# Reading an Interface Step by Step: A Two-Helix Minibinder on SepF

## The starting design and how it sits

The target is the cell division protein SepF from an unclassified member of Candidatus Altiarchaeales. SepF proteins help tether the cell division ring to the membrane.

Target sequence: MGVLDIFSGGKPGREEEIDINEFLEGISHVDEDTAKAWVEVMKLERAEDVDSITSKLEANNIVVIDISPMLKNKEGIKKSVMELKKVCLEIDGDIGRVSSHQIIAVPEGMRVRKS

The binder is a 69-residue minibinder that presents two helices to the target.

Starting binder sequence: SEKQVKRLERLIPEVKRRIVDAERRARESGSRRERREAREELARLNRRLPRNQRMYPEAVPEARREAAQ

A model of the two together, with the target as the first chain:
């Protein structure tokens, strides 16, 4: 509502769009030097990205994965997700869906729960 | 697949070493909190090890499994 309302003349439907990034900018500036682990936000663009995701999971990090770059390659998505599921089982982690185009893989000792 | 085989060949010995270390910390640590954390880790590793051991033969290509019988 704020800045867009000030300028007036907004478009129909714009009032339903919220820029979460602007809201988060002041909150997300945390001292990274004290992190025990990371939540990695990544894209799955090619099959080889599974190796990078696997390495982060083995380092005890959470990985949030945007699969939208591969939506036109359903077979590649299936293979990549199946491989990630095997990795999560091996390390005693978990994998789950966050949204239509985002999945989350978690390392040892964590589980994905939907409330 | 060969990636899974190599991963499990690395992971299984690591899990075994972590079990030994967790058993020691659960027994020898002076802190009640550290002993509790070690017991929790040990419980997870004791579930993980047999799972990894079952997954290993399934990952090995038929030719490499050899006549282990």
């Amino acid at each position: 509502m704020g800045v867009l309302d000030i300028f007036s003349g907004g478009k129909p439907g714009r009032e339903e769009e919220i820029d979460i990034n602007e809201f988060l900018e002041g909150i997300s500036h945390v001292d990274e030097d004290t992190a025990k682990a990371w939540v990695e936000v990544m894209k799955l663009e090619r099959a080889e990205d599974v190796d990078s995701i696997t390495s982060k999971l083995e380092a005890n990090n959470i990985v949030v994965i945007d699969i939208s770059p591969m939506l036109k390659n359903k077979e590649g998505i299936k293979k990549s997700v199946m491989e990630l599921k095997k990795v999560c089982l091996e390390i005693d982690g978990d994998i789950g869906r966050v949204s239509s185009h985002q999945i989350i893989a978690v390392p040892e000792g964590m589980r994905v729960r939907k409330s | 697949s060969e990636k899974q085989v190599k991963r499990l060949e690395r992971l299984i010995p690591e899990v075994k070493r972590r079990i030994v270390d967790a058993e020691r910390r659960a027994r020898e640590s002076g802190s009640r909190r550290e002993r509790r954390e070690a017991r929790e880790e040990l419980a997870r590793l004791n579930r993980r090890l047999p799972r990894n051991q079952r997954m290993y033969p399934e990952a090995v290509p038929e030719a490499r499994r050899e006549a282990a019988q």

Every structure and every change in binding below is a structure prediction model's estimate of the interface, not a laboratory result.

The site on the target is rich in acid: Asp51, Glu58, Glu83, Glu90, Asp92 and Glu108 all lie there, with Leu89 and Ile91 adding greasy surface. The binder meets it with many basic side chains. On its first helix, Lys3, Arg7, Arg10 and Arg18 form salt bridges with target Asp51, Glu90, Glu58 and Glu108, while Gln4 hydrogen-bonds to Glu90 and Leu8 rests against it. On its second helix, Arg48, Arg51 and Asn52 hydrogen-bond to the target's backbone between Leu89 and Ile91. Arg48 and Arg51 also pair with Glu108 and Asp92, and Met55 covers Leu89 and Glu90.

At each step, replacements are made in the best design so far, the template.

## Arginines on both helices, and Met55

p.Arg18Glu + p.Met55Tyr, when placed in the template, shifts predicted binding to the target strongly and unfavorably, so the template stays. Arg18 had paired with target Glu108, and Met55 had covered Leu89 and Glu90. The variant has no reliable predicted placement, so its new contacts cannot be read. Glutamate facing Glu108 probably repels it, but the tyrosine's share is unknown.

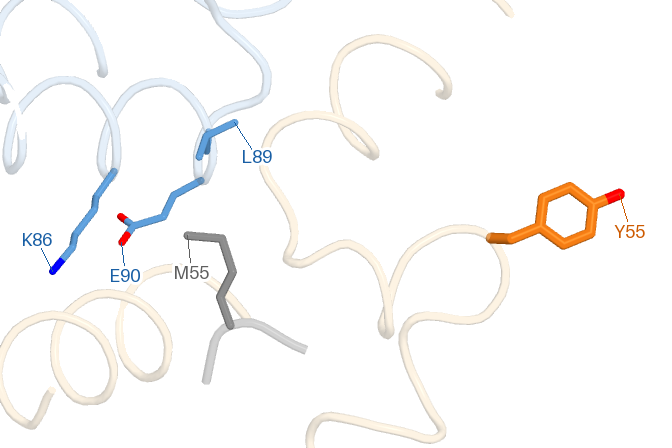
Close-up of p.Met55Tyr laid onto the earlier design's pose, with the old side chain gray, the new one orange, and target Lys86, Leu89 and Glu90 blue. Only one of the repeated predictions is pictured each time, with dashes for its possible hydrogen bonds; the text follows the consensus of the predictions, so the two can differ.

Judged against the template, the p.Arg10Glu + p.Arg51Lys variant's predicted hold on the target is much looser, and it is set aside. Arg10 had bridged to target Glu58; Arg51 had bridged to Asp92 and hydrogen-bonded to the backbone of Leu89. The model does not settle on a pose for the variant. Placing an acid near Glu58 likely hurts, while lysine at 51 at least keeps the positive charge.

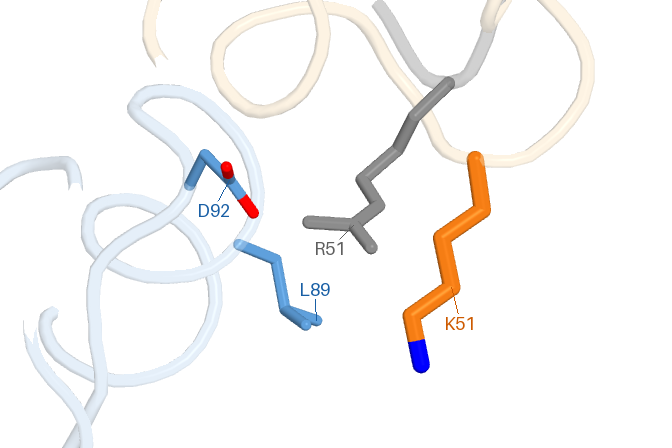
Close-up of p.Arg51Lys laid onto the earlier design's pose, with target Leu89 and Asp92.

Predicted affinity after p.Arg18Gln + p.Arg51Ile stands far below that of the template, which is kept. Both replacements remove a positive charge, one facing target Glu108 and the other Asp92. That loss is a plausible cause, though the variant's own contacts cannot be trusted and the two effects are not separated.

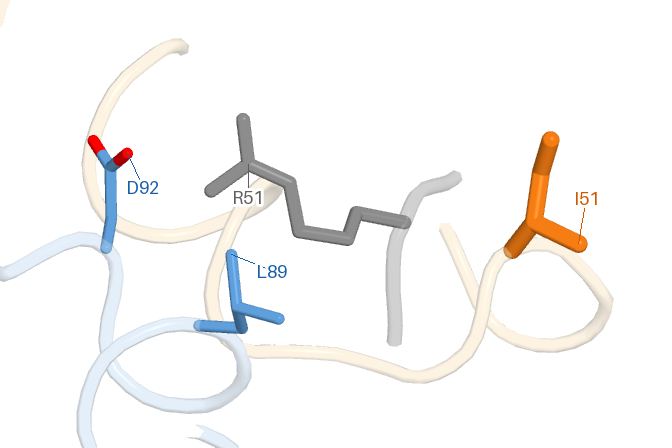
Close-up of p.Arg51Ile laid onto the earlier design's pose, with target Leu89 and Asp92.

## The first helix and the loop after it

Here p.Val20Ala + p.Ser31Asp is examined. Predicted binding to the target is enhanced by it, and this variant becomes the template. Val20 lies on the first helix and Ser31 in the loop; neither touches the target steadily before or after. The visible change is at the binder's Arg7, which now also bridges to target Glu83 and lies against Val87. The contacts do not show how the replacements lead to this.

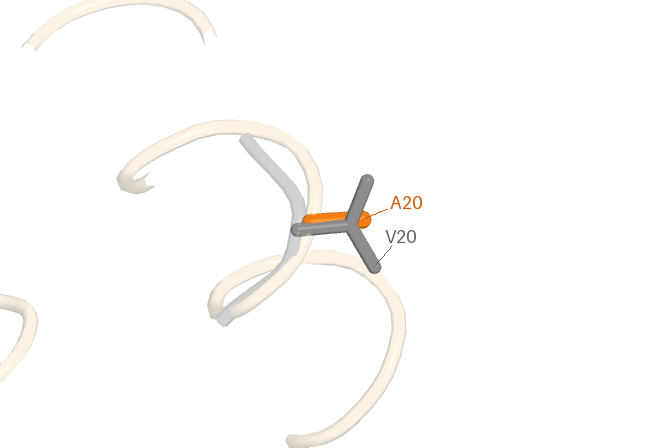
Close-up of p.Val20Ala, with no target residue close enough to be drawn.

Were the binder to take on p.Arg7Val + p.Leu8Ile, the predicted result would be a large loss of binding, so neither is carried forward. In the template Arg7 bridges to both Glu83 and Glu90 of the target, and Leu8 sits against Glu90. Valine cannot make those salt bridges, which probably matters. Isoleucine is a milder change, and its part stays unresolved because the variant's pose is uncertain.

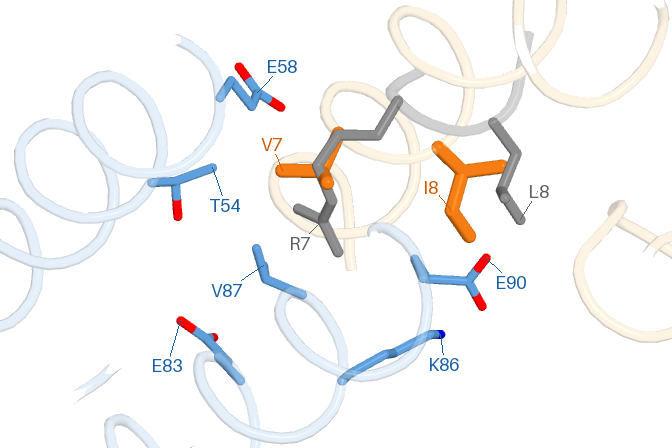
Close-up of p.Arg7Val + p.Leu8Ile, with target Thr54, Glu58, Glu83, Lys86, Val87 and Glu90.

## Charged side chains along the helices

Of the two, the template and the p.Arg18Met + p.Arg51Gln variant, the better predicted binder of the target is the template, by a wide margin. Arg18 pairs with target Glu108; Arg51 pairs with Asp92 and lies along Leu89. Methionine and glutamine are both uncharged, so lost attraction to the acids is again a likely reason. No dependable pose shows what replaces it.

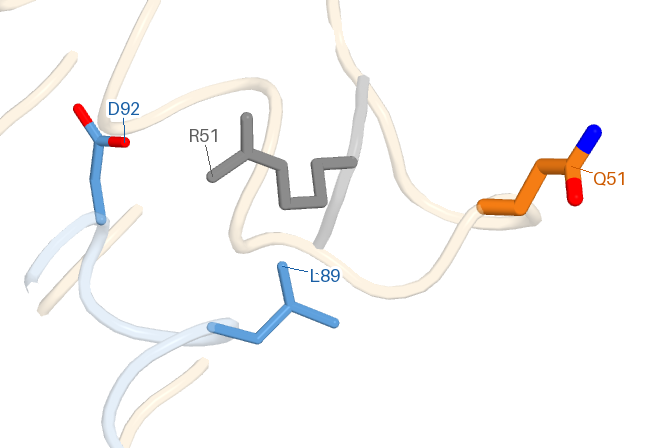
Close-up of p.Arg51Gln laid onto the earlier design's pose, with target Leu89 and Asp92.

p.Lys3Arg + p.Arg18Lys, when placed in the template, shifts predicted binding to the target strongly and unfavorably, and the template is unchanged. Yet both salt bridges survive: Arg3 still pairs with target Asp51, and Lys18 with Glu108. The listed contacts therefore do not explain the fall. Keeping the charge is evidently not always enough in the model's view.

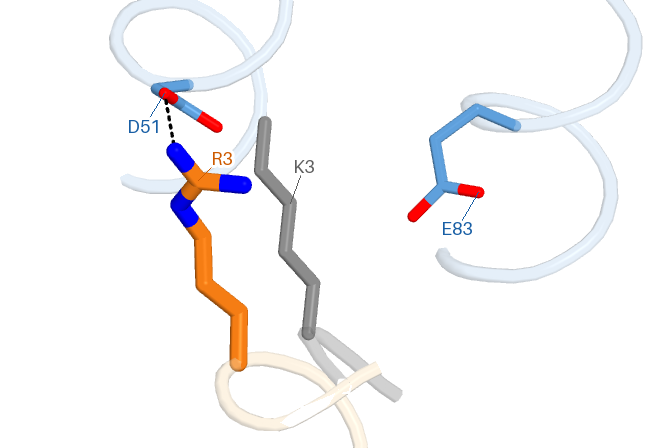
Close-up of p.Lys3Arg, with target Asp51 and Glu83.

Judged against the template, the p.Ser1Asn + p.Lys3Gln variant's predicted hold on the target is much looser, and it is dropped. Residue 1, in the loop before the first helix, moves from a slight touch on target Glu83 to a slight touch on Lys86. Residue 3 gives up its salt bridge with Asp51 for a faint contact with Glu83. Losing the charge at position 3 is the likelier cause.

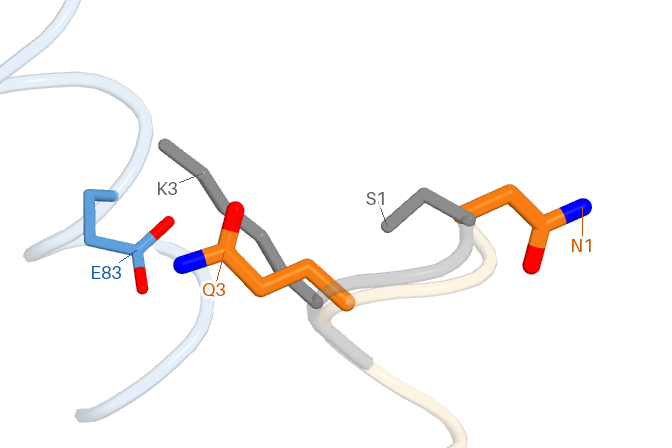
Close-up of p.Ser1Asn + p.Lys3Gln, with the old binder laid onto the new pose and target Glu83 drawn.

## Contact face and outer positions

Predicted affinity after p.Val15Ala + p.Asp21Ala stands about level with that of the template, which is retained. Both positions are on the first helix, without steady target contact. On the second helix, Arg47 gains a salt bridge with target Asp92 but comes near the like-charged Arg111, while Arg48 trades its hydrogen bond to the backbone of Glu90 for packing against that residue. These gains and losses may roughly cancel.

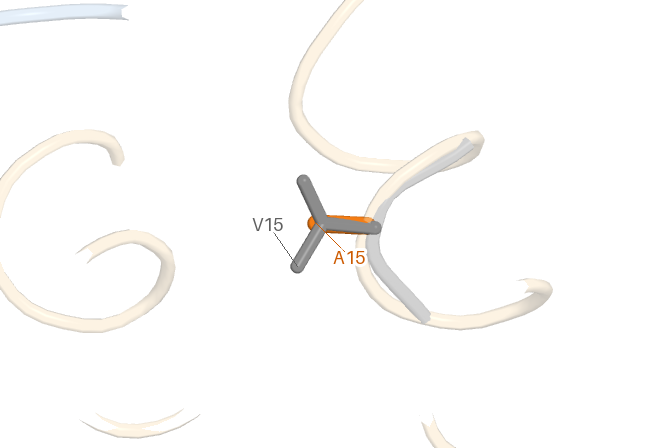
Close-up of p.Val15Ala, with no target residue close enough to be drawn.

Here p.Leu8Phe + p.Arg44Asn is examined. Predicted binding to the target is greatly diminished by it, and the template stands. Leu8 sits against target Glu90, while Arg44, on the second helix, only grazes Gly109. Phenylalanine is larger and may crowd its surroundings, but the variant's pose is too uncertain to confirm this, and Arg44 changes too.

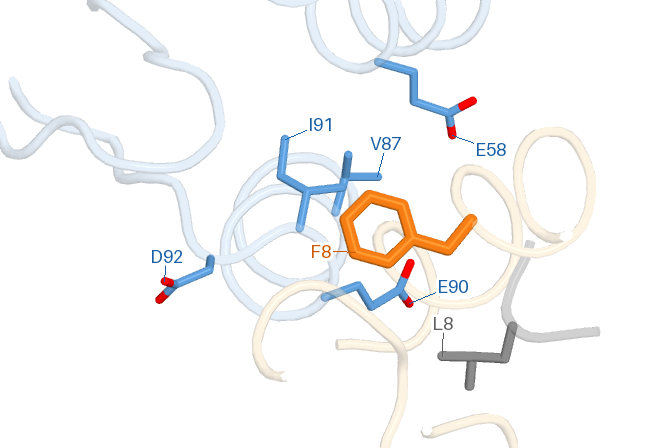
Close-up of p.Leu8Phe laid onto the earlier design's pose, with target Glu58, Val87, Glu90, Ile91 and Asp92.

Were the binder to take on p.Glu2Leu + p.Pro57Ala, the predicted result would be an improvement in binding, and the pair enters the template. Position 2 is on the first helix and position 57 on the second. Neither makes steady contact with the target before or after, and no other contact is seen to change. The interface offers no explanation.

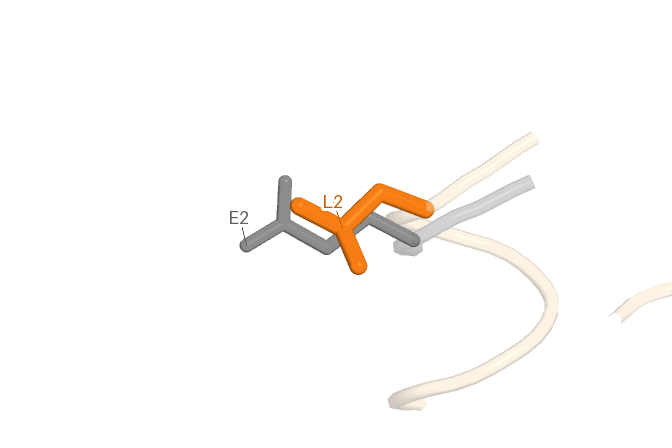
Close-up of p.Glu2Leu, with no target residue close enough to be drawn.

## Position 7 and its surroundings

Of the two, the template and the p.Arg7Ala + p.Arg10Gln + p.Met55Ile variant, the better predicted binder of the target is the template, by far. Arg7 pairs with target Glu83 and Glu90, Arg10 with Glu58, and Met55 covers Leu89 and Glu90. Two positive charges vanish opposite acids, a probable cause. With three replacements and no trustworthy pose, the blame cannot be divided.

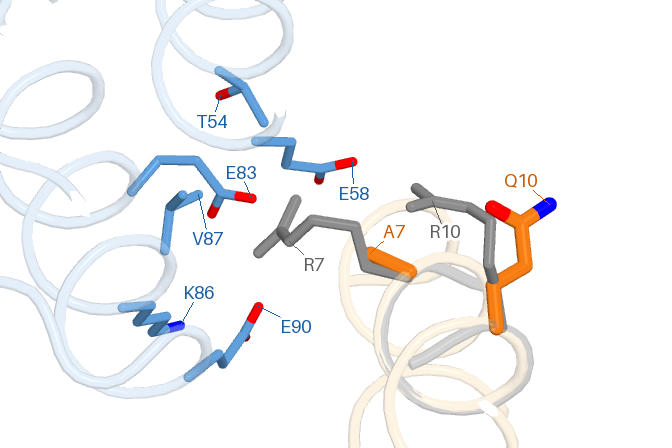
Close-up of p.Arg7Ala + p.Arg10Gln laid onto the earlier design's pose, with target Thr54, Glu58, Glu83, Lys86, Val87 and Glu90.

p.Arg7His + p.Asn52His, when placed in the template, shifts predicted binding to the target strongly and unfavorably, so both are left out. Histidine is shorter than arginine and often uncharged, so it is probably a weak partner for Glu83 and Glu90. Asn52, on the second helix, had hydrogen-bonded to the backbone of Glu90. Whether His52 can do so is unclear without a firm pose.

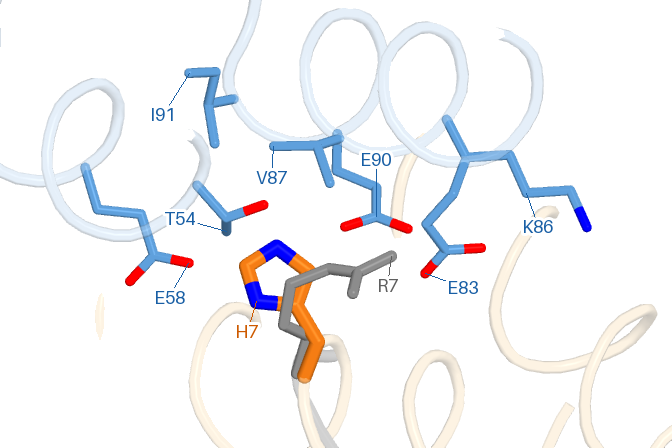
Close-up of p.Arg7His laid onto the earlier design's pose, with target Thr54, Glu58, Glu83, Lys86, Val87, Glu90 and Ile91.

## The Glu90 side of the first helix

Judged against the template, the p.Leu11Tyr + p.Glu23Arg + p.Gln53Ile variant's predicted hold on the target is firmer, and it becomes the template. Leu11 had only brushed target Glu90 and Ile91. Tyr11 hydrogen-bonds to Glu58 and packs against Glu58, Glu90 and Ile91. Positions 23 and 53 have no steady target contact, and Arg48 loses its hydrogen bond to the backbone of Ile91. Tyrosine's mix of aromatic surface and polar group plausibly helps, though the other two replacements may contribute.

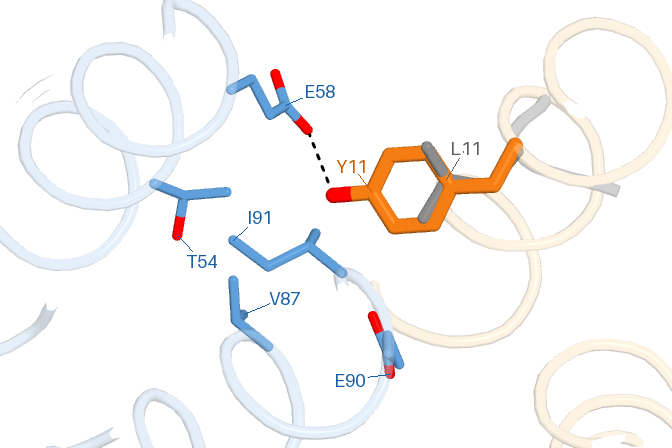
Close-up of p.Leu11Tyr, with target Thr54, Glu58, Val87, Glu90 and Ile91.

Predicted affinity after p.Gln4Ser + p.Tyr11Arg stands far below that of the template, which is kept. Ser4 still hydrogen-bonds to target Glu90. Arg11 touches only Ile91, losing the contacts with Glu58 and Glu90, and Arg7 no longer lies against Val87. The lost tyrosine contacts are the likelier cause; a positive charge here does not make up for them.

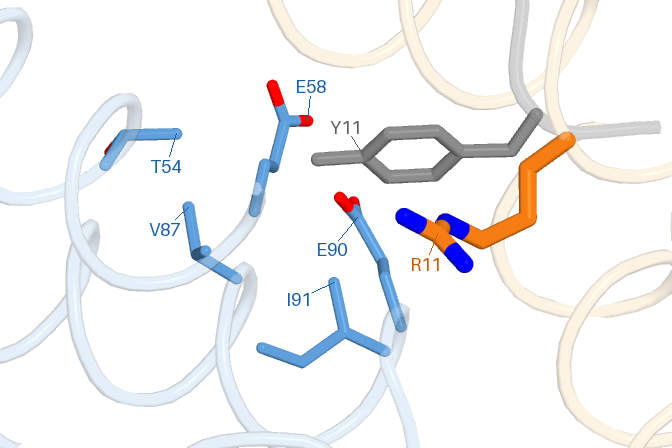
Close-up of p.Tyr11Arg, with target Thr54, Glu58, Val87, Glu90 and Ile91.

Here p.Gln4Glu + p.Leu8Thr + p.Ile53Arg is examined. Predicted binding to the target is greatly diminished by it, and the template remains. Gln4 hydrogen-bonds to target Glu90, Leu8 rests against the same residue, and Ile53 makes no steady contact. Glu4 would bring negative charge toward Glu90, and Thr8 offers less greasy surface. Either could hurt, but the model gives no firm pose to decide between them.

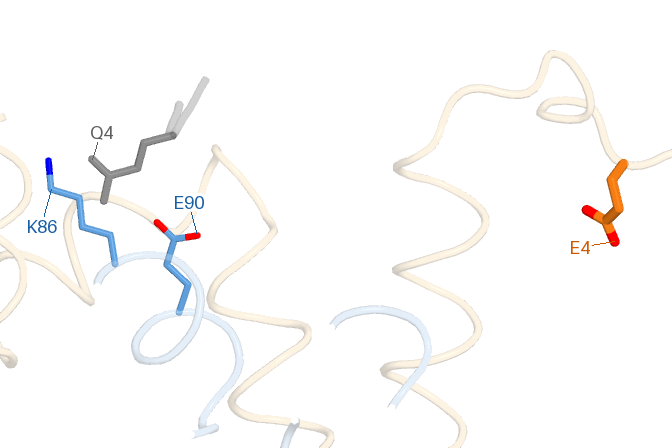
Close-up of p.Gln4Glu laid onto the earlier design's pose, with target Lys86 and Glu90.

## The finished interface

The best design overall is the template left after this last step. It carries p.Glu2Leu, p.Leu11Tyr, p.Val20Ala, p.Glu23Arg, p.Ser31Asp, p.Gln53Ile and p.Pro57Ala, and is predicted to bind far better than the starting design.

Final binder sequence: SLKQVKRLERYIPEVKRRIADARRRARESGDRRERREAREELARLNRRLPRNIRMYAEAVPEARREAAQ

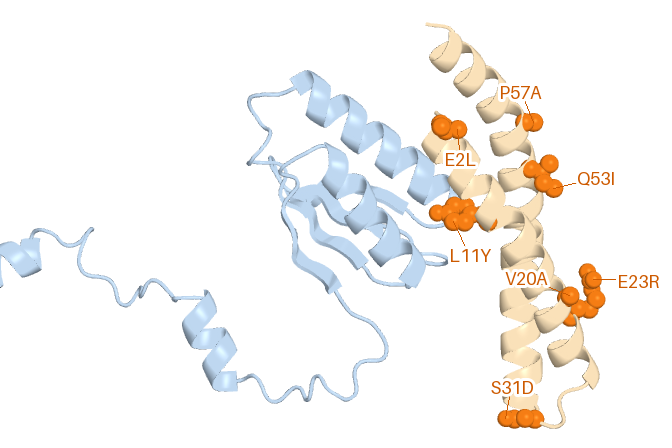
The whole final complex, with the target pale blue, the binder pale orange, and the side chains that differ from the start shown as orange spheres.

## What this target wants from a binder

The predictions favor a basic binder face against this acidic site. On the first helix, that means lysine at position 3 for target Asp51, and arginine at 7 for Glu83 and Glu90, at 10 for Glu58, and at 18 for Glu108. On the second, Arg51 serves Asp92 and Leu89, while Arg48, never replaced here, reaches Glu108 and the backbone of Glu90.

Charge is not the whole story. Lysine at 18 or 51 appears only in variants predicted to be much worse, as does arginine at 3, though always beside another replacement. Keeping the original residues is the safer choice.

Between the charges, the predictions favor tyrosine at 11, leucine at 8, methionine at 55, and the polar pair Gln4 and Asn52. The case for tyrosine is the best supported, since it gains contacts on arrival and loses them on removal. The others rest on combined replacements, so their individual weight is uncertain.

What to avoid, on this evidence, is acid facing the target's acids, and uncharged side chains where a basic one makes a salt bridge. Positions away from the contact surface deserve attention too: some replacements there came with predicted gains that the contacts do not explain.